# Substitutions in a nanobody against a Fulvivirga acyl-CoA thioesterase

The target is an acyl-CoA thioesterase from Fulvivirga.

Target sequence: MITFEPEIFKHEIIVQENHIDDLKHVNNVTYLDWVQHLAHQHWIARATPELLKYKWVVLNHFIEYKRPAFLGEKILATTFIGKTEGVRCERFAEFYKNGQLLAKARSEWCMIEGETLKPVRVPEDMYKLFSS

Starting nanobody, numbered sequentially rather than by an antibody scheme: QVQLQESGGGLVQAGGSLRLSCAAAGRTDSIQLVGWFRQAPGKEREFVGTMDMLYGKTYYADSVKGRFIISRDNAKNTVYLQMNSLKPEDTAVYYCAALAFNPTTGGLYLYWGQGTQVTVSS

This is the structural model for those sequences.
């Protein structure tokens, strides 16, 4: 039984000089920065004021690099949440140039109470804020 | 592992200012949040403020909001606590703490410094 349809949150990125390495393509570390930035923007865009008091820390990323991207190119960056379990939430990101996949990522994030810095249970209904 | 060393504590008169430093060493790239806490004699440790190391967003306890400012120097792997308009009730041992992911255990771990004494005289 399908439970929810995750919102695909989208941003356009124009490749700048600070995104590329000496080989003139987007640095693999840059994709990691983009994954984390996009996740943060999605959270800010959808979280209630009550939820914004909590913090997220990343536990891991798994990133696959499929094709290079170069200075000046337009990238469609997308992200959506996956499974929520306990203190953790799964998140996916995909980056496209002209419909072609450049990189994709799966990340696991942990919800933290901001004043104790302890992991806390993700609210059972949080996924509704991130549904299409 | 992450090692933290606070510095900059000392004696200061009420109304004065002091800047604490928290220098991080070890696997500093795994640090997600840095927090400042304080403990006065006979009291429980209390939250002072935090910085999200990814975006630099800060959050403060009400008792220090507007007087204390957290900042950082990424090149030195150091987080600062600028304490302005100090009051005698700010007297405490100040600790920094870093929340980091430990890939060996697969979990989040909170690392603490040893503390630095701040004494505000009237």
């Amino acid at each position: 039984m399908i439970t929810f349809e995750p919102e695909i949150f989208k941003h356009e990125i124009i490749v700048q000089e600070n995104h590329i390495d000496d080989l003139k393509h987007v640095n693999n570390v840059t994709y990691l920065d983009w994954v984390q930035h996009l996740a943060h923007q999605h959270w800010i865009a959808r979280a209630t004021p009550e939820l914004l008091k909590y913090k997220w820390v990343v536990l891991n990323h798994f990133i696959e690099y499929k094709r290079p991207a170069f200075l000046g190119e337009k990238i469609l960056a997308t992200t959506f949440i996956g499974k929520t379990e306990g203190v953790r939430c799964e998140r996916f990101a995909e980056f496209y140039k002209n419909g072609q996949l450049l990189a994709k990522a799966r990340s696991e994030w942990c919800m933290i109470e901001g004043e104790t810095l302890k992991p806390v249970r993700v609210p059972e209904d949080m996924y509704k804020l991130f549904s299409s | 592992q992450v090692q933290l060393q606070e510095s900059g504590g000392g004696l200061v008169q009420a109304g004065g200012s002091l800047r604490l430093s928290c220098a991080a060493a070890g696997r500093t790239d795994s640090i997600q949040l840095v927090g400042w806490f304080r403990q006065a004699p006979g009291k429980e440790r209390e939250f002072v403020g935090t910085m999200d190391m990814l975006y630099g967003k800060t959050y403060y306890a009400d008792s220090v909001k507007g007087r204390f400012i957290i900042s950082r120097d990424n090149a030195k792997n150091t987080v600062y606590l600028q304490m302005n308009s100090l009051k005698p009730e700010d007297t405490a041992v100040y600790y920094c703490a870093a929340l980091a992911f430990n890939p060996t255990t697969g979990g989040l771990y909170l690392y603490w410094g040893q503390g630095t004494q701040v004494t505000v005289s009237s």

All structures and binding effects described here are computed, not measured.

## 1. F101V/L108F

With F101V/L108F in CDR3, the modelled interface deteriorates relative to the starting design, the first reference. Binder Phe101 originally packs against target Leu59, and binder Leu108 against target Val57, Leu59 and Cys110. The variant has no reliable pose. Valine may fall short or phenylalanine may crowd this hydrophobic patch, but their effects cannot be separated.

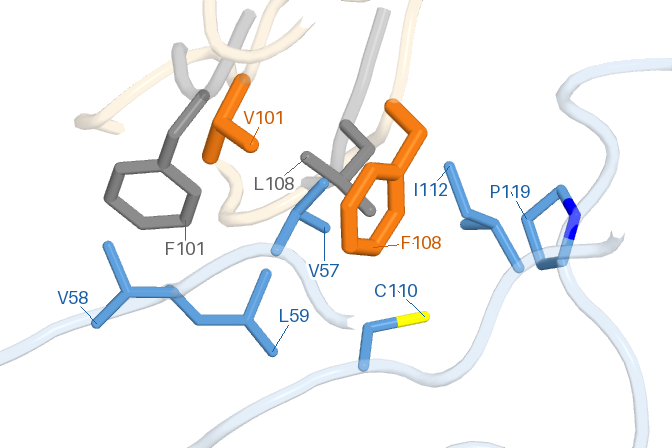
F101V/L108F near target Val57, Leu59 and Cys110, with old side chains gray, new ones orange and target residues blue. Throughout, dashed lines are the polar contacts of just the one model drawn; the text counts only contacts that most of the models share.

## 2. Y55I

Y55I, in CDR2, is predicted to diminish binding. The reference tyrosine rests against target Gln36, His37 and His40 and hydrogen-bonds to His37 and the backbone of Gln36 and His37. The variant's placement is uncertain, but isoleucine lacks the ring and hydroxyl that appear to suit this polar helix.

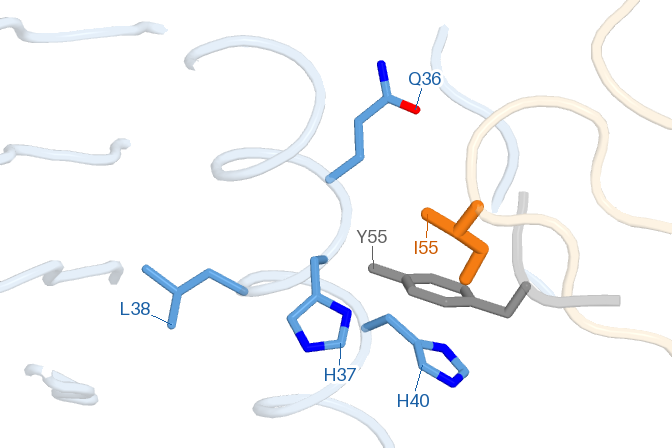
Y55I beside target Gln36, His37 and His40.

## 3. Y55T

Predicted affinity falls with Y55T, and no dependable pose emerges. Threonine has a hydroxyl but is probably too short to reproduce tyrosine's contacts with the target helix. Both replacements suggest that reach and ring surface matter here.

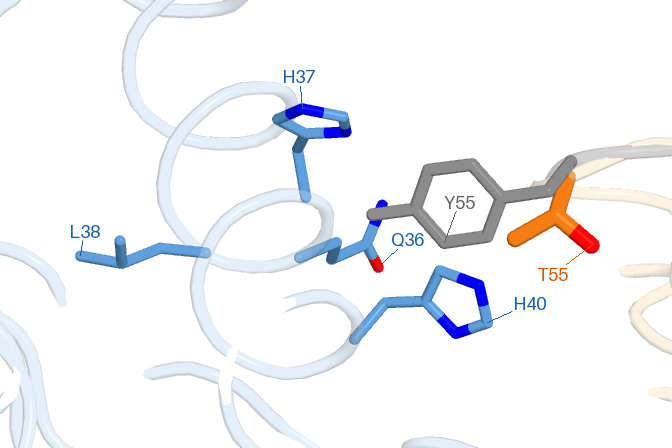
Y55T, overlaid on the reference pose, near target Gln36, His37 and His40.

## 4. L54Y

L54Y, in CDR2, leaves predicted affinity about the same. Tyrosine packs against target Gln36 as leucine does, so the larger ring finds no new partner. Elsewhere, binder Thr50 gains contact with target Leu117 while binder Tyr55 loses target His40. The reference stays.

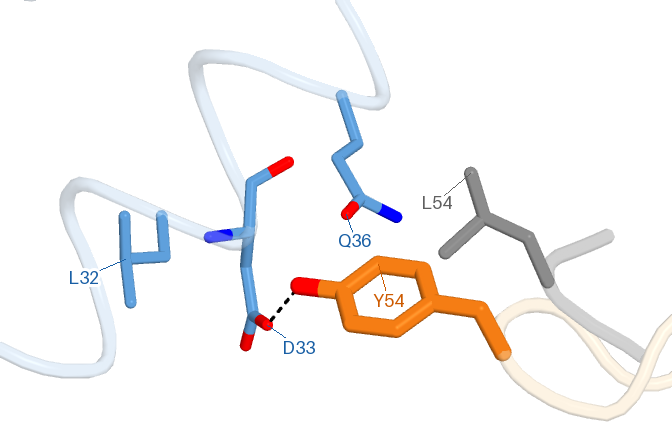
L54Y beside target Leu32, Asp33 and Gln36.

## 5. L54Q

L54Q is expected to hurt binding. Leucine's contact with target Gln36 gives way to a model too uncertain to interpret. A flexible amide may be costly to bury here without a well-placed partner, though the contacts do not establish this.

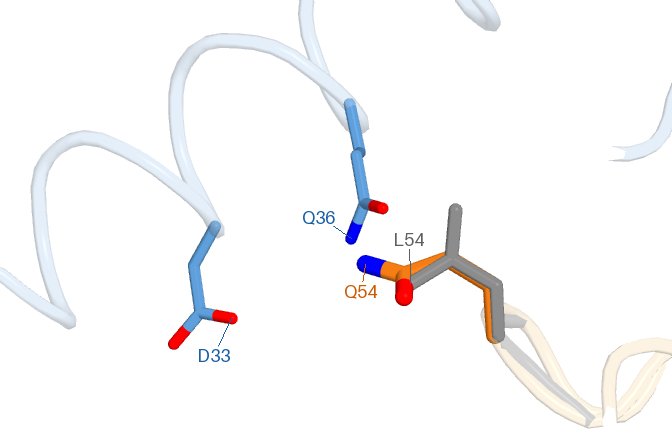
L54Q, overlaid on the reference pose, near target Asp33 and Gln36.

## 6. L99F

The CDR3 variant L99F is inferior by the score. Binder Leu99 sits against target Ile112, while the variant cannot be placed with confidence. Both side chains are hydrophobic, so the rigid ring's size or shape is the likelier problem.

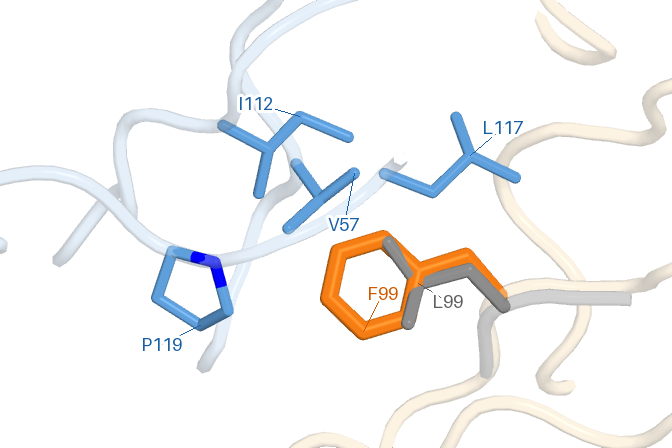
L99F among target Val57, Ile112, Leu117 and Pro119.

## 7. G106I

With G106I in CDR3, predicted affinity falls. The glycine only grazes target Arg88, and the variant has no trustworthy pose. So little contact cannot explain the loss; branched isoleucine may disfavor a loop conformation that glycine allows.

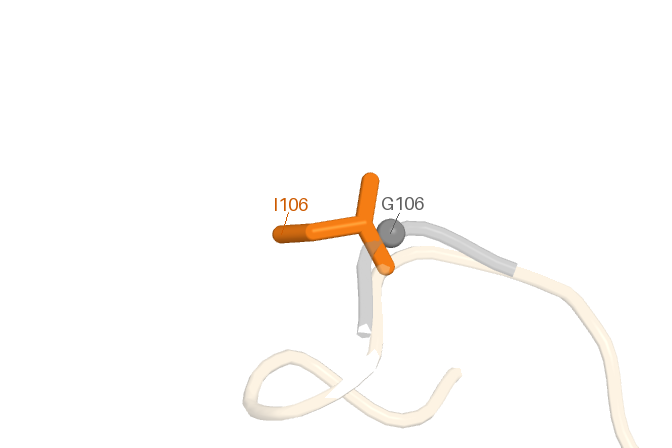
G106I, overlaid on the reference pose, with no target residue close enough to be drawn.

## 8. L108E

L108E is predicted to diminish binding. Leucine covers target Val57, Leu59 and Cys110, a nonpolar surface offering little to compensate a buried carboxylate. That mismatch is a plausible cause, although glutamate's contacts remain unresolved.

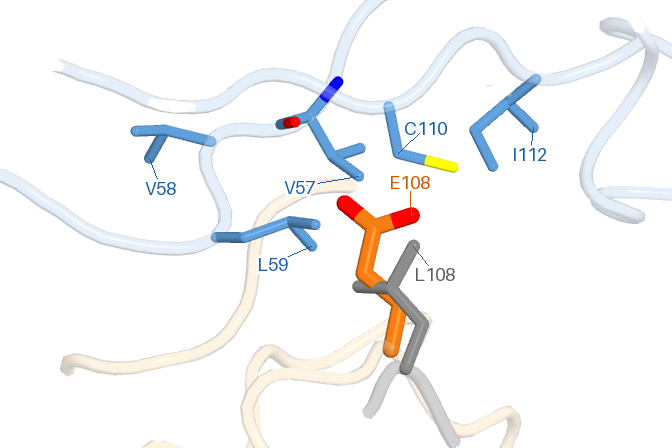
L108E, overlaid on the reference pose, near target Val57, Leu59 and Cys110.

## 9. L33M

With L33M in CDR1, the modelled interface improves. Leucine touches target Lys55 and Val57; methionine keeps Val57 and exchanges Lys55 for Leu117. Its longer, flexible side chain probably fits this hydrophobic surface better. Binder Thr50 also gains target Leu117, while binder Tyr55 loses its packing and backbone hydrogen bond with target His37. This variant becomes the reference.

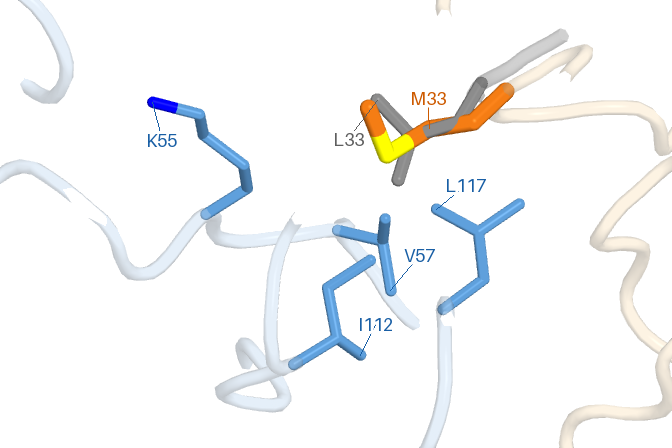
L33M among target Lys55, Val57, Ile112 and Leu117.

## 10. L54H/Y59Q

Predicted affinity falls sharply with the CDR2 pair L54H/Y59Q. In the reference, binder Leu54 packs against target Gln36, and binder Tyr59 now lies against target Lys55 rather than Glu115. No reliable pose remains. Losing the ring against lysine's aliphatic chain could matter, as could the polar histidine, but neither substitution is tested alone.

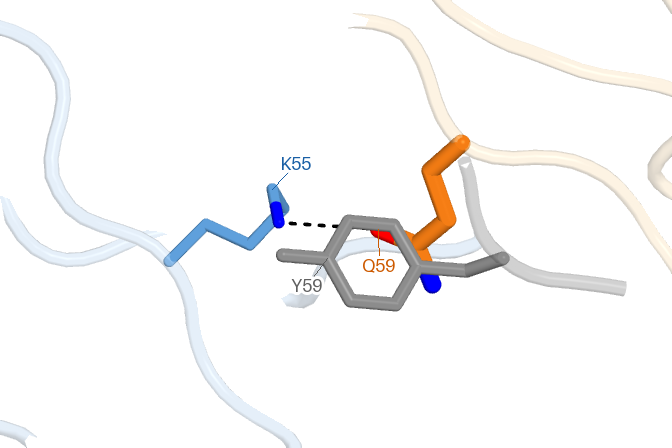
The Y59Q substitution beside target Lys55.

## 11. L99F with Met33

L99F, now on the Met33 reference, is expected to hurt binding substantially. Leucine still contacts target Ile112, and the phenylalanine variant again lacks a credible placement. The same direction in both backgrounds supports a preference for leucine's shape.

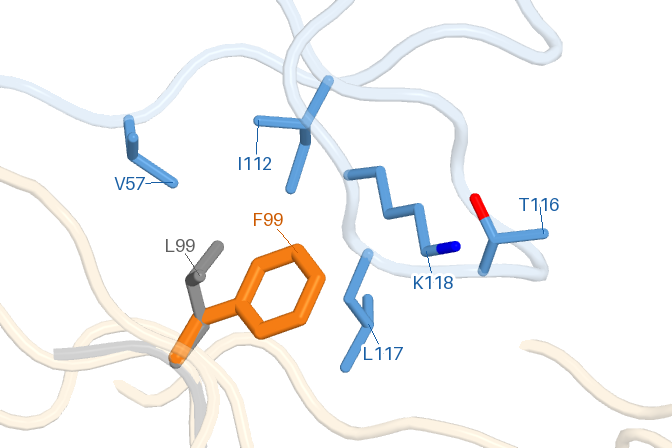
L99F, overlaid on the reference pose, near target Val57, Ile112 and Leu117.

## 12. L108M

L108M is far inferior by the score. Leucine's packing on target Val57, Leu59 and Cys110 gives way to an uncertain pose. Since methionine is also nonpolar, hydrophobicity alone seems insufficient. A preference for compact, branched leucine would fit the glutamate and paired phenylalanine results too.

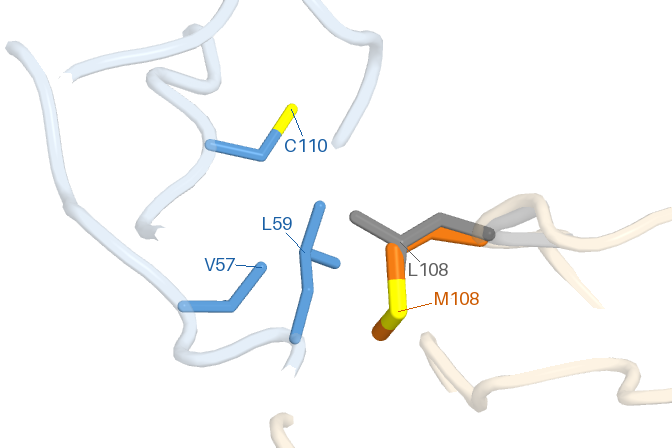
L108M, overlaid on the reference pose, near target Val57, Leu59 and Cys110.

## 13. Q32R

Q32R, in CDR1, is predicted to boost binding. Glutamine packs against target Val57 and hydrogen-bonds to the backbone of Val58. Arginine keeps both interactions, adding packing on target Val58 and a hydrogen bond to the Leu59 backbone. Its length and multiple donors probably suit the carbonyls along this strand. The reference now carries L33M and Q32R.

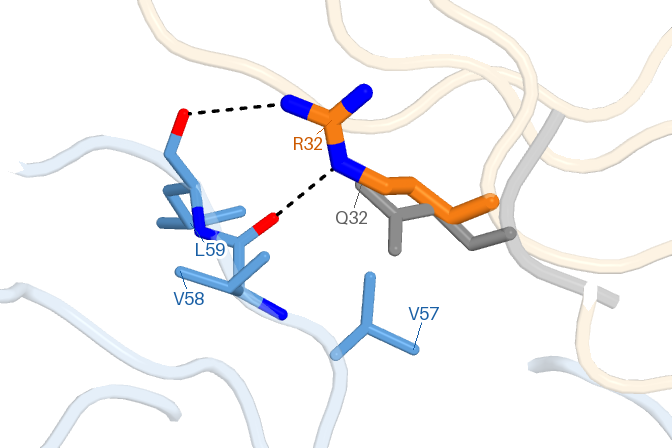
Q32R along target Val57, Val58 and Leu59.

## 14. K57F

The modelled interface deteriorates markedly with K57F in CDR2. Binder Lys57 has no consistent target contact, and the variant's position is poorly defined, so contacts do not explain the loss. An exposed aromatic ring might disturb the loop that carries binder Tyr55.

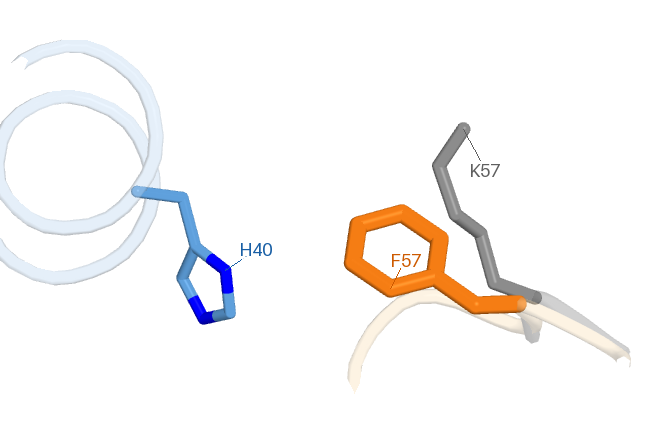
K57F, overlaid on the reference pose, near target His40.

## 15. G107K

G107K, in CDR3, makes no appreciable difference to predicted binding. Lysine, like glycine, merely brushes target Arg88, perhaps staying solvated enough to avoid charge repulsion. The reference is unchanged.

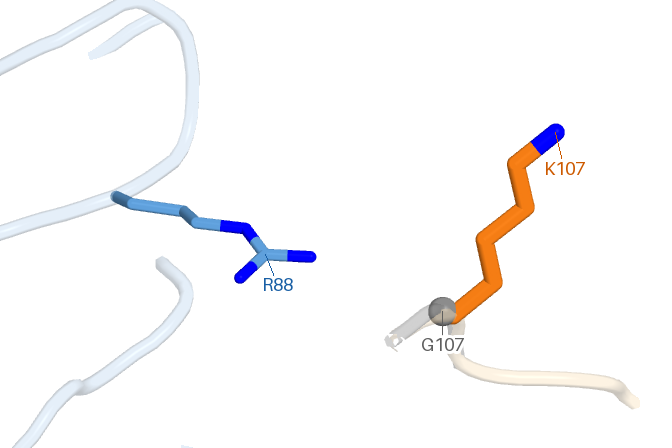
G107K near target Arg88.

## 16. R32G

With R32G, predicted affinity falls steeply. Arginine packs on target Val57 and Val58 and hydrogen-bonds to the backbone of Val58 and Leu59. The glycine variant has no dependable pose, consistent with losing a side chain that anchors CDR1; added loop flexibility may contribute.

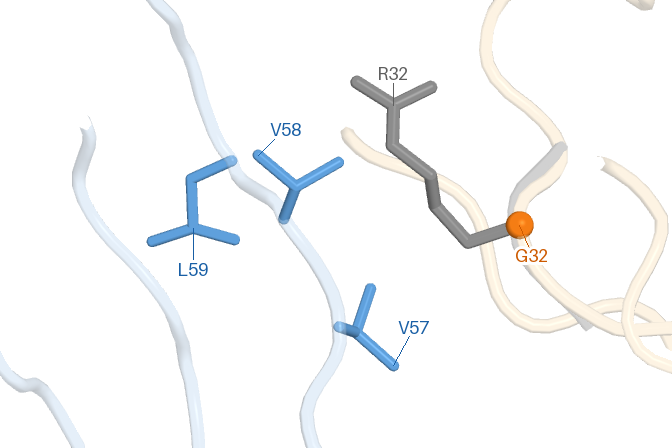
R32G, overlaid on the reference pose, near target Val57, Val58 and Leu59.

## 17. L54G/G107K

L54G/G107K is superior by the score. Binder Leu54 packs against target Gln36 and Val58 in the reference, whereas glycine scarcely meets Gln36. Binder Lys107 has no lasting contact, replacing glycine's faint one with target Arg88. Binder Tyr55 regains a hydrogen bond to target His37 and loses one to the Gln36 backbone.

Because G107K alone is neutral on this reference, L54G is the likelier contributor, though the two may cooperate. Glycine may let CDR2 settle differently, suggesting that packing at position 54 is dispensable even though some side chains there are unfavorable. Both substitutions enter the reference.

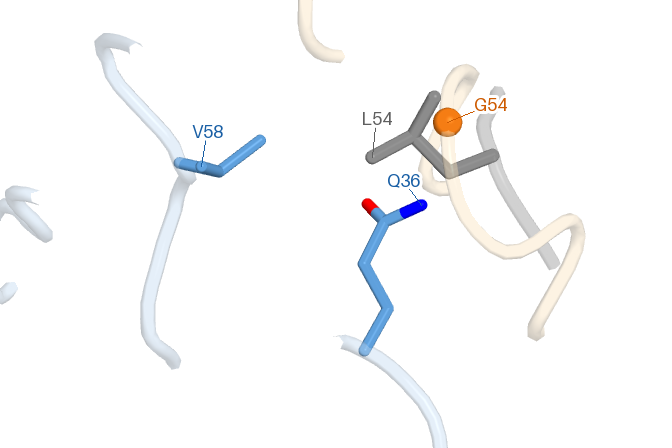
The L54G substitution near target Gln36 and Val58.

## 18. R32V

R32V is expected to hurt binding. Valine keeps contact with target Val57 but loses arginine's hydrogen bonds to the Val58 and Leu59 backbone. Binder Met33 also shifts from target Ile112 to Val57. Packing alone apparently cannot replace those bonds, and Arg32 stays.

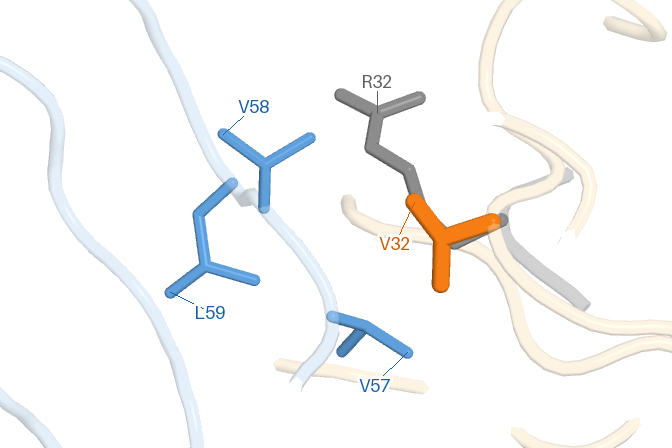
R32V beside target Val57, Val58 and Leu59.

## The best design and what the predictions favor

The best design carries Q32R/L33M/L54G/G107K. It is far superior to the start by the score, and its modelled interface is moderately confident.

Final sequence: QVQLQESGGGLVQAGGSLRLSCAAAGRTDSIRMVGWFRQAPGKEREFVGTMDMGYGKTYYADSVKGRFIISRDNAKNTVYLQMNSLKPEDTAVYYCAALAFNPTTGKLYLYWGQGTQVTVSS

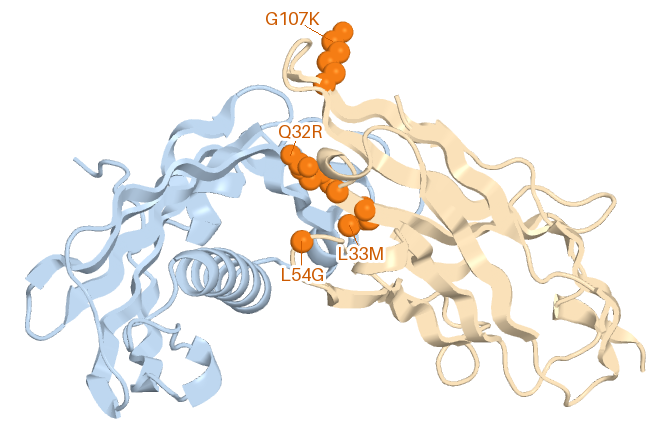
The final complex, target pale blue and binder pale orange, with side chains that differ from the start as orange spheres.

The predictions favor a long hydrogen-bond donor at binder position 32, with arginine reaching the backbone of target Val58 and Leu59. Beside it, they favor closely fitted hydrophobic side chains: binder Met33 on target Ile112 and Leu117, Leu99 on Ile112, and Leu108 on Leu59, Cys110 and Pro119. Binder Phe101 also covers target Leu59, but is never varied alone. Binder Phe37, Thr50 and Leu110 meet target Leu117, and framework Phe47 meets target Glu115; these positions are untested.

Against the target helix at Gln36, His37 and His40, the models prefer a ring with a hydroxyl, supplied by binder Tyr55, with glycine before it in the presence of Lys107. Binder Tyr59 on target Lys55 is worth keeping provisionally, as is binder Gly106, whose backbone hydrogen-bonds to target Arg88 in the final model.

In the binder, the predictions argue against short side chains at 32 and 55, glutamine at 54, phenylalanine at 57 or 99, isoleucine at 106, and glutamate or methionine at 108. Most of those variants lack a reliable pose, so the preferences are firmer than the explanations for them.